Biochemist: The site on this GTP-binding protein from Burkholderiales poses a mixed chemical problem: its helices display leucines among glutamates, histidines and an arginine, so a binder must cover nonpolar surface while accommodating both signs of charge.

The target is: MELLNHDLTHEFPQYLGKMSGLKASDAHFSTLCERYDAHNHTITQYEQGKTAIADDALEVMKKERLELKDAIYQLLKAD

The starting antibody Fv is: VH: EVTLKESGPALVKPTQTLTLTCTFSGFSLSDDGIGGGWIRQPPGKALEWLANIDDDDKKDYNPSLKNRLTISKDTSKNQVVLTMTNMDPVDTATYYCARSIGGIFDVWGQGTMVTVSS VL: DIQMTQSPSSLSASVGDRVTITCLASEDIVFYLAWYQQKPGKAPKLLIYARSRLQSGVPSRFSGSGSGTDYTLTISSLQPEDFATYYCQQSLAPPVTFGGGTKVEIK

The two are predicted to dock like this:
């Protein structure tokens, strides 16, 4: 079993319960999480050398992952 | 090499059901991540999304029209089919099919004009 | 549902001009924004996806930028073949929504 260093449970350990609740009740939040997980999976495959990529393309994907993380955080911190 | 072609009637009477077929060439609808969608455009007006179907057969519909729309696919014929019930003159538009990948439409058919008139 | 507001609805410009078209989303779409070009009587053509990624075959004078809810299409030096209507589209989540379009006309 591979552990993903940047999966959402590692990125937001203090929000595990709220994430679970929002995934069940808010389709938009669930979609953001799916988009993040897909991006993170692809980045992890590149970093493990399973697929070749140019260094600048990987940096763009990492920026995109951070933008997705920030969008998820804004929803998690909201009352 | 990738092409899409819409087929169906050019003239429909009010209350009738419209059936449009999109035939895909140069790639397979069974490929991972590949879906199809339908978008319409009334003359001189903006694009309006109708429906999508993805590679896992997940279907999404324009909520304003969802009771009138059905999308399906036949991977053996490489086709996506749209059915729209209870047609009205305001539904007169050019209907496009498009290949959908990740929520964007990277290849479009030429479009087919559908006129709804008595 | 995510609504897209596009401005201006039309503009007049000369060949060689820098043209800027704006698209506003009703909620944060992160970077999931596409731009399409449509010429009269033709199907739309994808220009840009994921905010700034150029579709294959699209000239480099087209660029996209933005973040959050605010997005921009820029044509750095307008060419005769660029006179068309441009549409933005959010690709984050269904239902798929388009902007109202921007018609770019010759001055």
């Amino acid at each position: 079993m591979e552990l993903l260093n940047h999966d959402l449970t590692h990125e937001f350990p203090q929000y595990l319960g709220k994430m679970s609740g929002l995934k069940a009740s808010d389709a938009h939040f669930s979609t953001l999480c799916e988009r993040y997980d897909a991006h993170n999976h692809t980045i992890t495959q590149y970093e493990q050398g399973k697929t070749a990529i140019a260094d600048d393309a990987l940096e763009v994907m990492k920026k995109e992952r951070l933008e997705l993380k920030d969008a998820i955080y804004q929803l998690l911190k909201a009352d | 090499e990738v092409t899409l072609k819409e087929s169906g009637p050019a003239l429909v009477k009010p209350t009738q059901t419209l059936t449009l077929t999109c035939t895909f060439s140069g790639f397979s609808l069974s490929d991972d991540g590949i879906g199809g969608g339908w978008i319409r455009q009334p003359p001189g007006k903006a694009l309006e999304w109708l429906a999508n179907i993805d590679d896992d057969d997940k279907k999404d519909y324009n909520p304003s029209l969802k009771n009138r729309l059905t999308i399906s696919k036949d991977t053996s014929k490489n086709q996506v089919v749209l059915t729209m019930t209870n047609m009205d003159p305001v539904d007169t538009a050019t209907y496009y099919c498009a290949r959908s990948i990740g929520g964007i439409f990277d290849v479009w058919g030429q479009g087919t004009m559908v006129t709804v008139s008595s | 549902d995510i609504q897209m507001t596009q401005s201006p609805s039309s503009l007049s410009a000369s060949v060689g001009d820098r043209v800027t078209i704006t698209c506003l989303a009703s909620e944060d779409i992160v970077f999931y924004l596409a731009w399409y070009q449509q010429k009269p009587g033709k199907a739309p053509k994808l220009l840009i996806y994921a905010r700034s990624r150029l579709q294959s075959g699209v000239p480099s004078r087209f660029s996209g930028s933005g973040s959050g809810t605010d997005y921009t299409l820029t044509i750095s030096s307008l060419q005769p073949e660029d006179f068309a209507t441009y549409y933005c589209q959010q690709s984050l989540a269904p239902p798929v929504t388009f902007g109202g379009g921007t018609k770019v006309e010759i001055k």

Structural biologist: Every structure and binding outcome here is predicted by computer, not measured. H: and L: mark the binder's heavy and light chains, each numbered sequentially, and unprefixed residues are the target's. Each trial is compared with the template, the best design so far.

Biochemist: What does L:V30N+L:R53K do to the starting design?

Structural biologist: The predicted effect is strongly negative. In the template, L:V30 rests against E67 and L68, and L:R53 forms a salt bridge with E64. The variant has no reliable pose. Asparagine brings polarity to a packing site and lysine shortens the charge's reach, so either could be responsible.

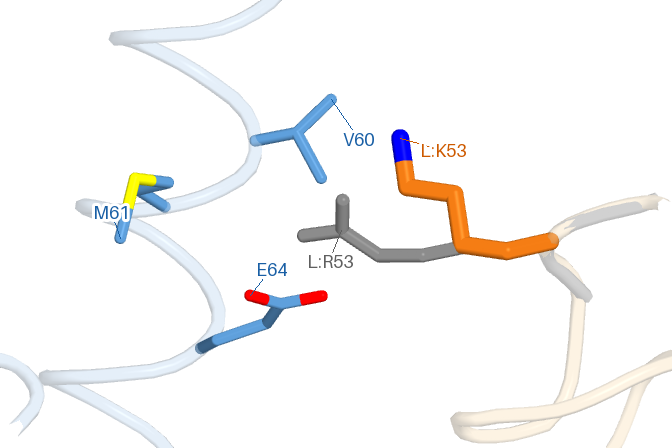
L:R53K overlaid on the template's pose near V60, M61 and E64, with the old side chain gray, the new orange and target residues blue. These views use one predicted model apiece and draw its polar contacts as dashes; the description keeps to bonds found in a majority of the models.

Biochemist: And L:L92E?

Structural biologist: It has a large negative effect. This CDR-L3 leucine touches L32 while its backbone hydrogen-bonds to R35. Glutamate leaves the binding mode uncertain, perhaps because a carboxylate is costly to bury against leucine.

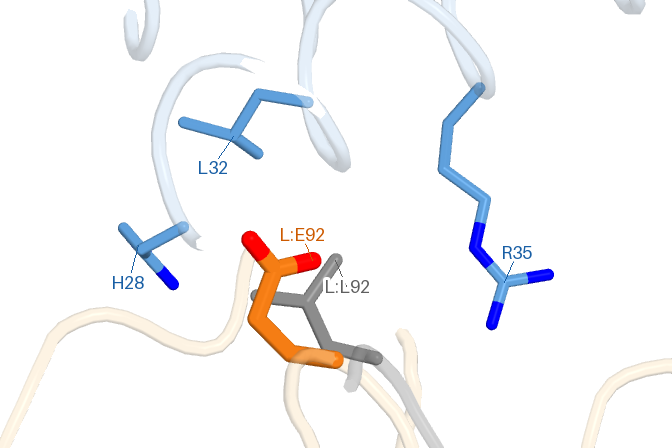
L:L92E on the template's pose, near H28, L32 and R35.

Biochemist: What about L:F31Y+L:L92K?

Structural biologist: Sharply negative, with no dependable pose. L:F31, in CDR-L1, lies against E64, E67 and L68. Both mutations put polar groups on nonpolar contacts, and this trial cannot separate them.

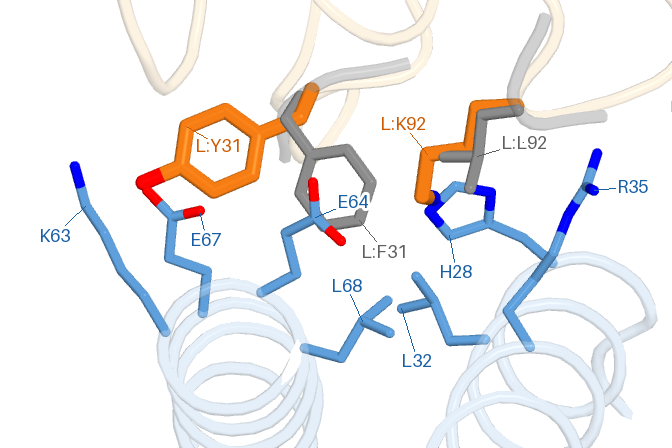
L:F31Y+L:L92K on the template's pose, near L32, R35, E64, E67 and L68.

Biochemist: How does L:F31E fare?

Structural biologist: The prediction is heavily negative. No clear complex emerges, but an acid replacing the ring would plausibly repel E64 and E67 and cover L68 poorly.

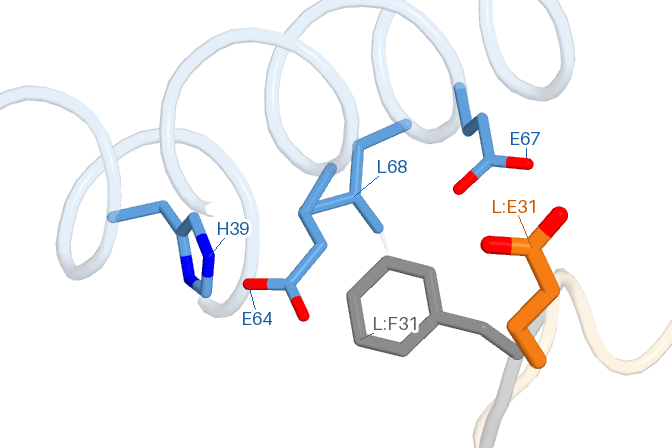
L:F31E on the template's pose, among H39, E64, E67 and L68.

Biochemist: And neutral amides, L:F31N+L:L92Q?

Structural biologist: Their effect is strongly negative, and the pose is unresolved. Neither adds charge, which suggests that losing hydrophobic contact around L68, L32 or both is damaging in itself.

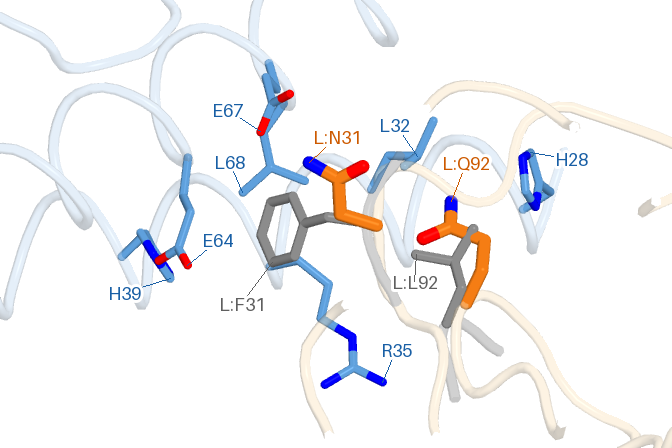
L:F31N+L:L92Q on the template's pose, near L32, R35, E64 and L68.

Biochemist: What does L:F31Y do alone?

Structural biologist: A large negative effect is predicted. Tyrosine adds only a hydroxyl, yet the binder can no longer be placed reliably. The space by E64, E67 and L68 may not accommodate that group.

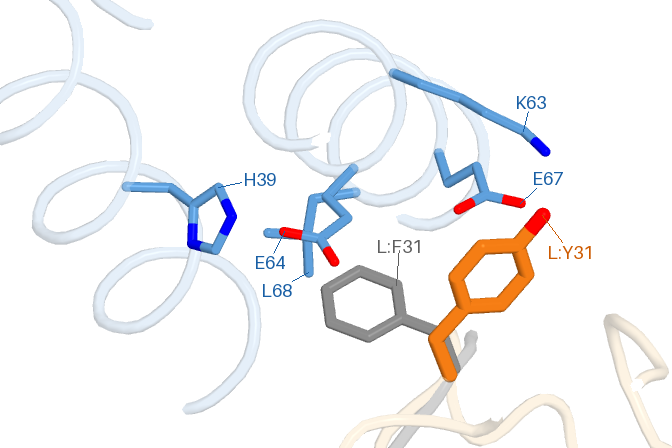
L:F31Y on the template's pose, near K63, E64, E67 and L68.

Biochemist: And L:L92Y?

Structural biologist: That comes out strongly negative. With no trustworthy pose, it is unclear whether tyrosine's bulk or its hydroxyl disturbs the contact that leucine makes with L32.

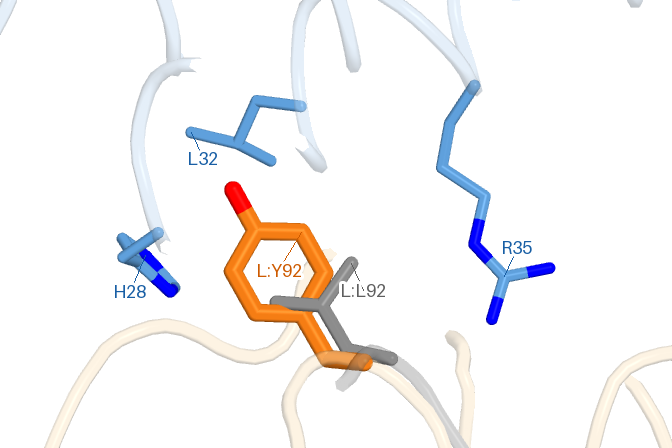
L:L92Y on the template's pose, beside H28, L32 and R35.

Biochemist: What about H:G102D+L:L92F?

Structural biologist: The predicted effect is strongly positive, and this becomes the template. In CDR-H3, glycine only grazes R35, whereas H:D102 forms a salt bridge with it. L:F92 keeps the backbone hydrogen bond and extends its packing from L32 to H28, T31 and R35. The L:D28 backbone also gains a hydrogen bond to H28. Charge pairing and broader packing may both help, but neither mutation is isolated.

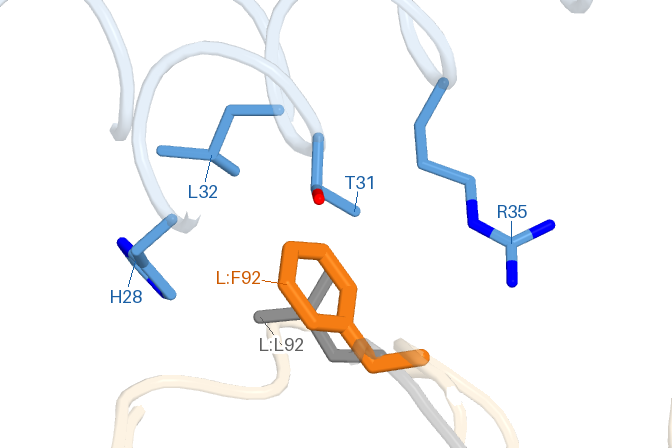
L:L92F with H28, T31, L32 and R35.

Biochemist: From there, what does L:F31R+L:F92L do?

Structural biologist: Its effect is very negative, with no credible pose. Arginine replaces a ring that now also touches H39, and leucine presumably gives up the wider packing of L:F92. Keeping H:D102 is not enough to offset them.

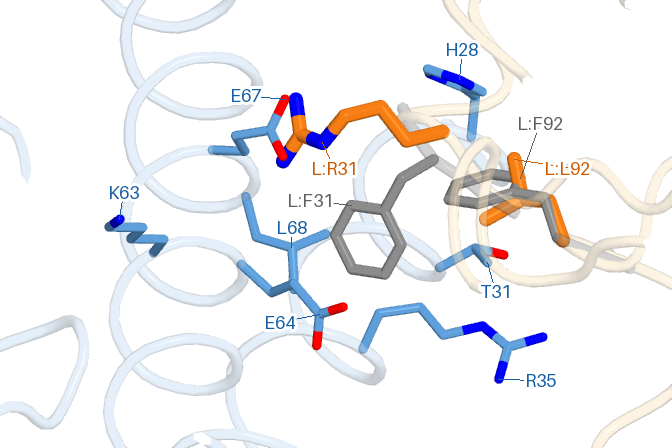
L:F31R+L:F92L on the template's pose, near H28, R35, E64 and L68.

Biochemist: And L:V30K+L:F92S?

Structural biologist: Strongly negative, and the geometry is uncertain. Lysine might reach E67, but it puts charge where valine meets L68, while serine is probably too small to cover T31 and L32.

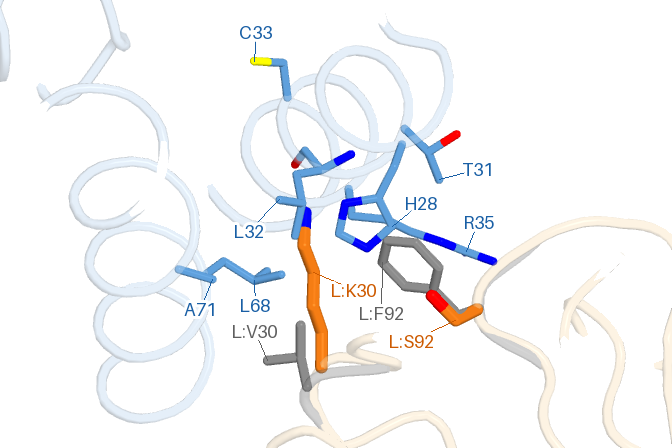
L:V30K+L:F92S on the template's pose, near T31, L32, R35 and L68.

Biochemist: How about L:F31L+L:R51V?

Structural biologist: The pair has a large negative effect and yields no convincing complex. Leucine stays hydrophobic but lacks the flat ring, and valine cannot make the salt bridge from L:R51, in CDR-L2, to E67. Either loss could matter.

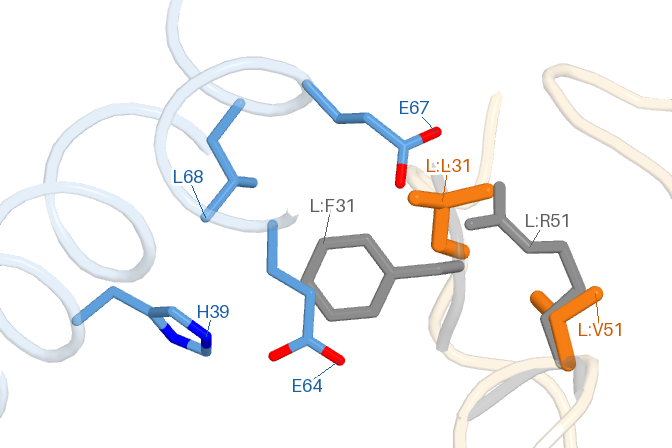
L:F31L+L:R51V on the template's pose, near H39, E64, E67 and L68.

Biochemist: What happens with L:D28Y+L:F31K?

Structural biologist: The outcome is strongly negative. L:Y28 keeps the backbone bond to H28 and adds packing against A71, Q74 and L75. L:K31 lies along E64 and pairs with its charge, but abandons H39, E67 and L68. The salt bridge from H:D102 to R35 also disappears. The new contacts apparently fail to repay those losses.

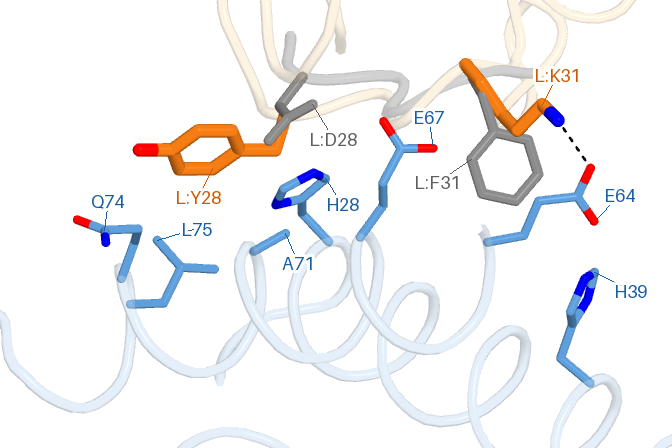
L:D28Y+L:F31K with H28, E64, A71, Q74 and L75.

Biochemist: And L:F31H?

Structural biologist: Its predicted effect is steeply negative, without a well-defined pose. Histidine keeps a ring, but a smaller, more polar one that probably suits L68 and the glutamates' methylene groups less well.

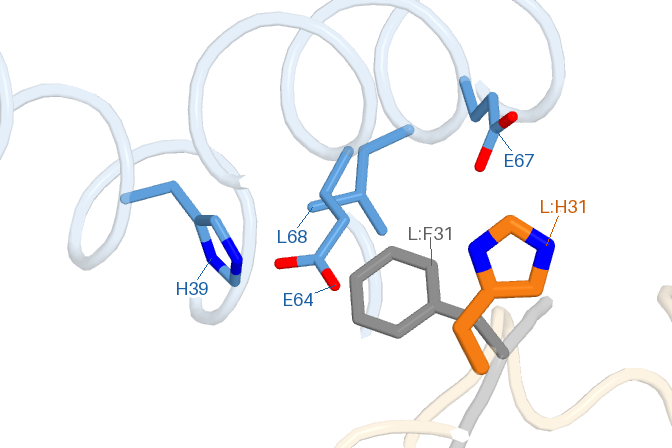
L:F31H with H39, E64, E67 and L68.

Biochemist: What about L:R51K+L:S91V?

Structural biologist: Negative by a wide margin. Lysine keeps the charge but hardly reaches E67, losing the salt bridge. L:V91 preserves serine's backbone hydrogen bond to R35. Elsewhere, L:R53 gains contact with V60 and L:E27 stops packing against H28. The lost bridge is a plausible cause, though valine may contribute.

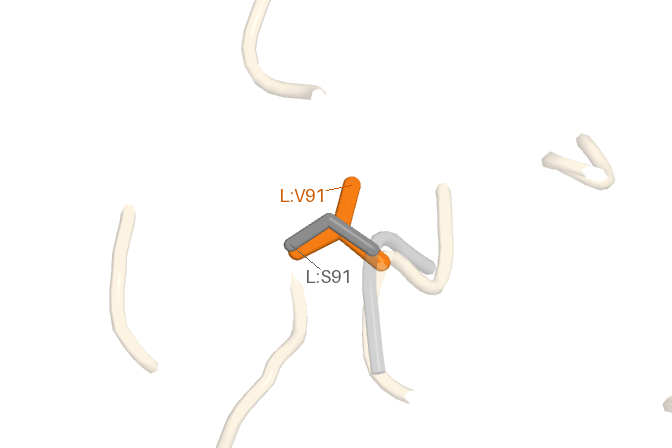
L:S91V, with no target residue near enough to draw.

Biochemist: And L:S91N?

Structural biologist: The predicted effect is positive, so L:N91 joins H:D102 and L:F92 in the template. This CDR-L3 position makes the same backbone bond to R35 before and after, so the contacts do not explain the gain.

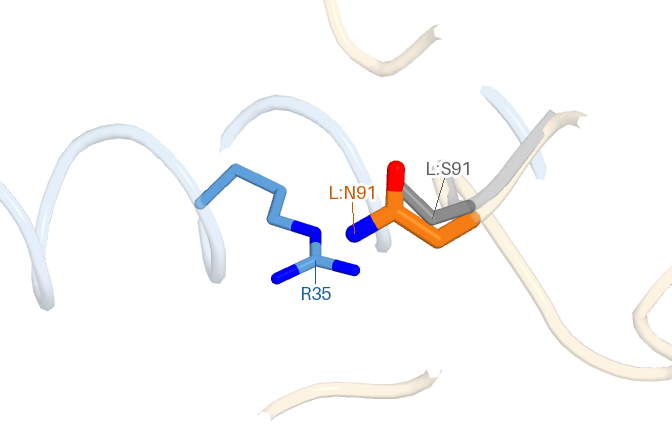
L:S91N beside R35.

Biochemist: What does L:R51V do alone?

Structural biologist: It has a strongly negative effect. The salt bridge to E67 goes, and valine finds no lasting contact with the target. That supports a real contribution from arginine's charge and reach.

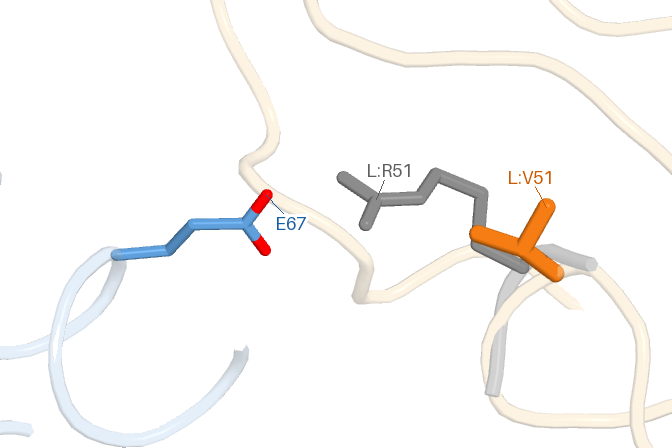
L:R51V beside E67.

Biochemist: And L:F31Y+L:R51H?

Structural biologist: Together they are heavily negative, with no settled pose. Tyrosine is already unfavorable alone in the starting design, and histidine, short and mostly neutral, is unlikely to replace arginine opposite E67.

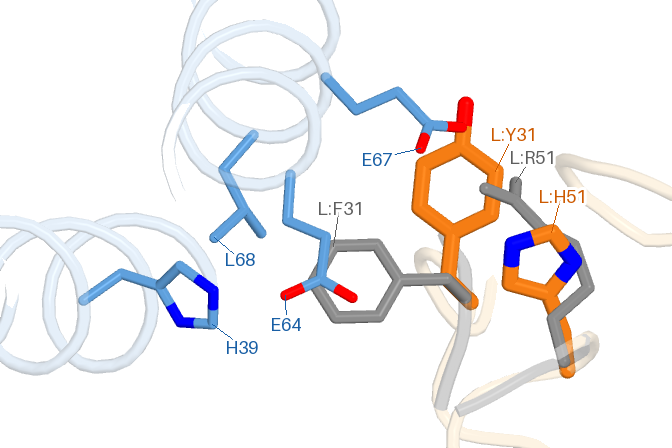
L:F31Y+L:R51H on the template's pose, near H39, E64, E67 and L68.

Biochemist: How does L:F31V fare?

Structural biologist: The effect is negative, though not drastically. Valine still touches E64 but loses H39, E67 and L68. It is nonpolar, but seems too short to span the patch.

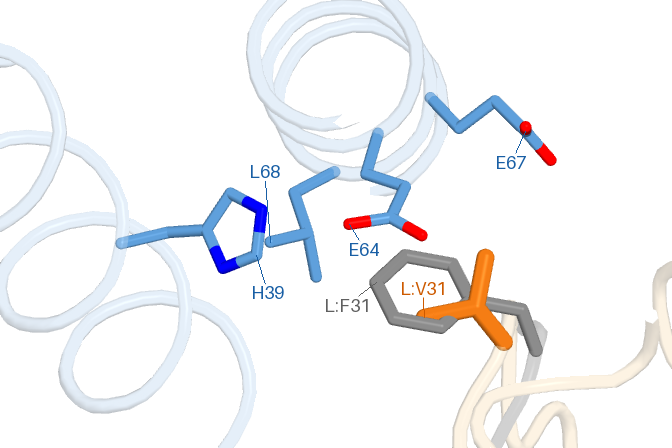
L:F31V with H39, E64, E67 and L68.

Biochemist: Which design is best overall?

Structural biologist: The one carrying H:G102D+L:S91N+L:L92F. Its predicted binding is far better than the start's, with moderate confidence in the modelled interface.

Its sequence is: VH: EVTLKESGPALVKPTQTLTLTCTFSGFSLSDDGIGGGWIRQPPGKALEWLANIDDDDKKDYNPSLKNRLTISKDTSKNQVVLTMTNMDPVDTATYYCARSIDGIFDVWGQGTMVTVSS VL: DIQMTQSPSSLSASVGDRVTITCLASEDIVFYLAWYQQKPGKAPKLLIYARSRLQSGVPSRFSGSGSGTDYTLTISSLQPEDFATYYCQQNFAPPVTFGGGTKVEIK

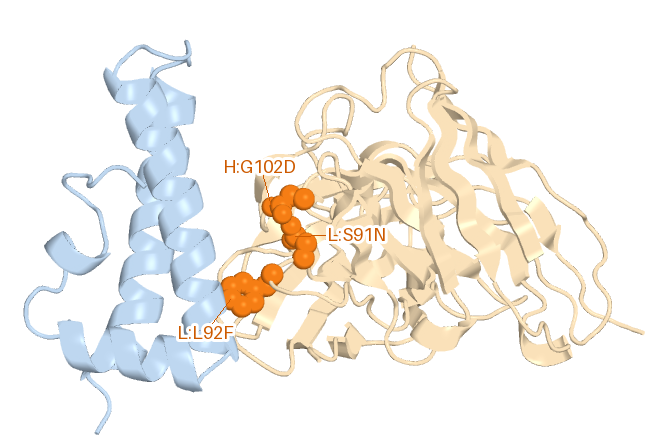
The final complex, target pale blue and binder pale orange, with side chains that differ from the start as orange spheres.

Biochemist: So what does this target want from a binder?

Structural biologist: The predictions favor nonpolar packing flanked by matched charges, mostly from the light chain. Around L68, that means L:V30, L:Y32 and especially phenylalanine at L:31, with arginines at L:51 and L:53 reaching E67 and E64. Around R35, they favor aspartate at H:102 together with phenylalanine at L:92, plus asparagine at L:91. The cases for L:V30 and L:R53 rest on contacts and paired mutations, and that for L:Y32 on contacts alone.

They disfavor polar, charged or smaller side chains at L:31, glutamate or tyrosine at L:92, and giving up the salt bridge to E67. Even a swap as mild as phenylalanine to tyrosine can carry a large predicted cost.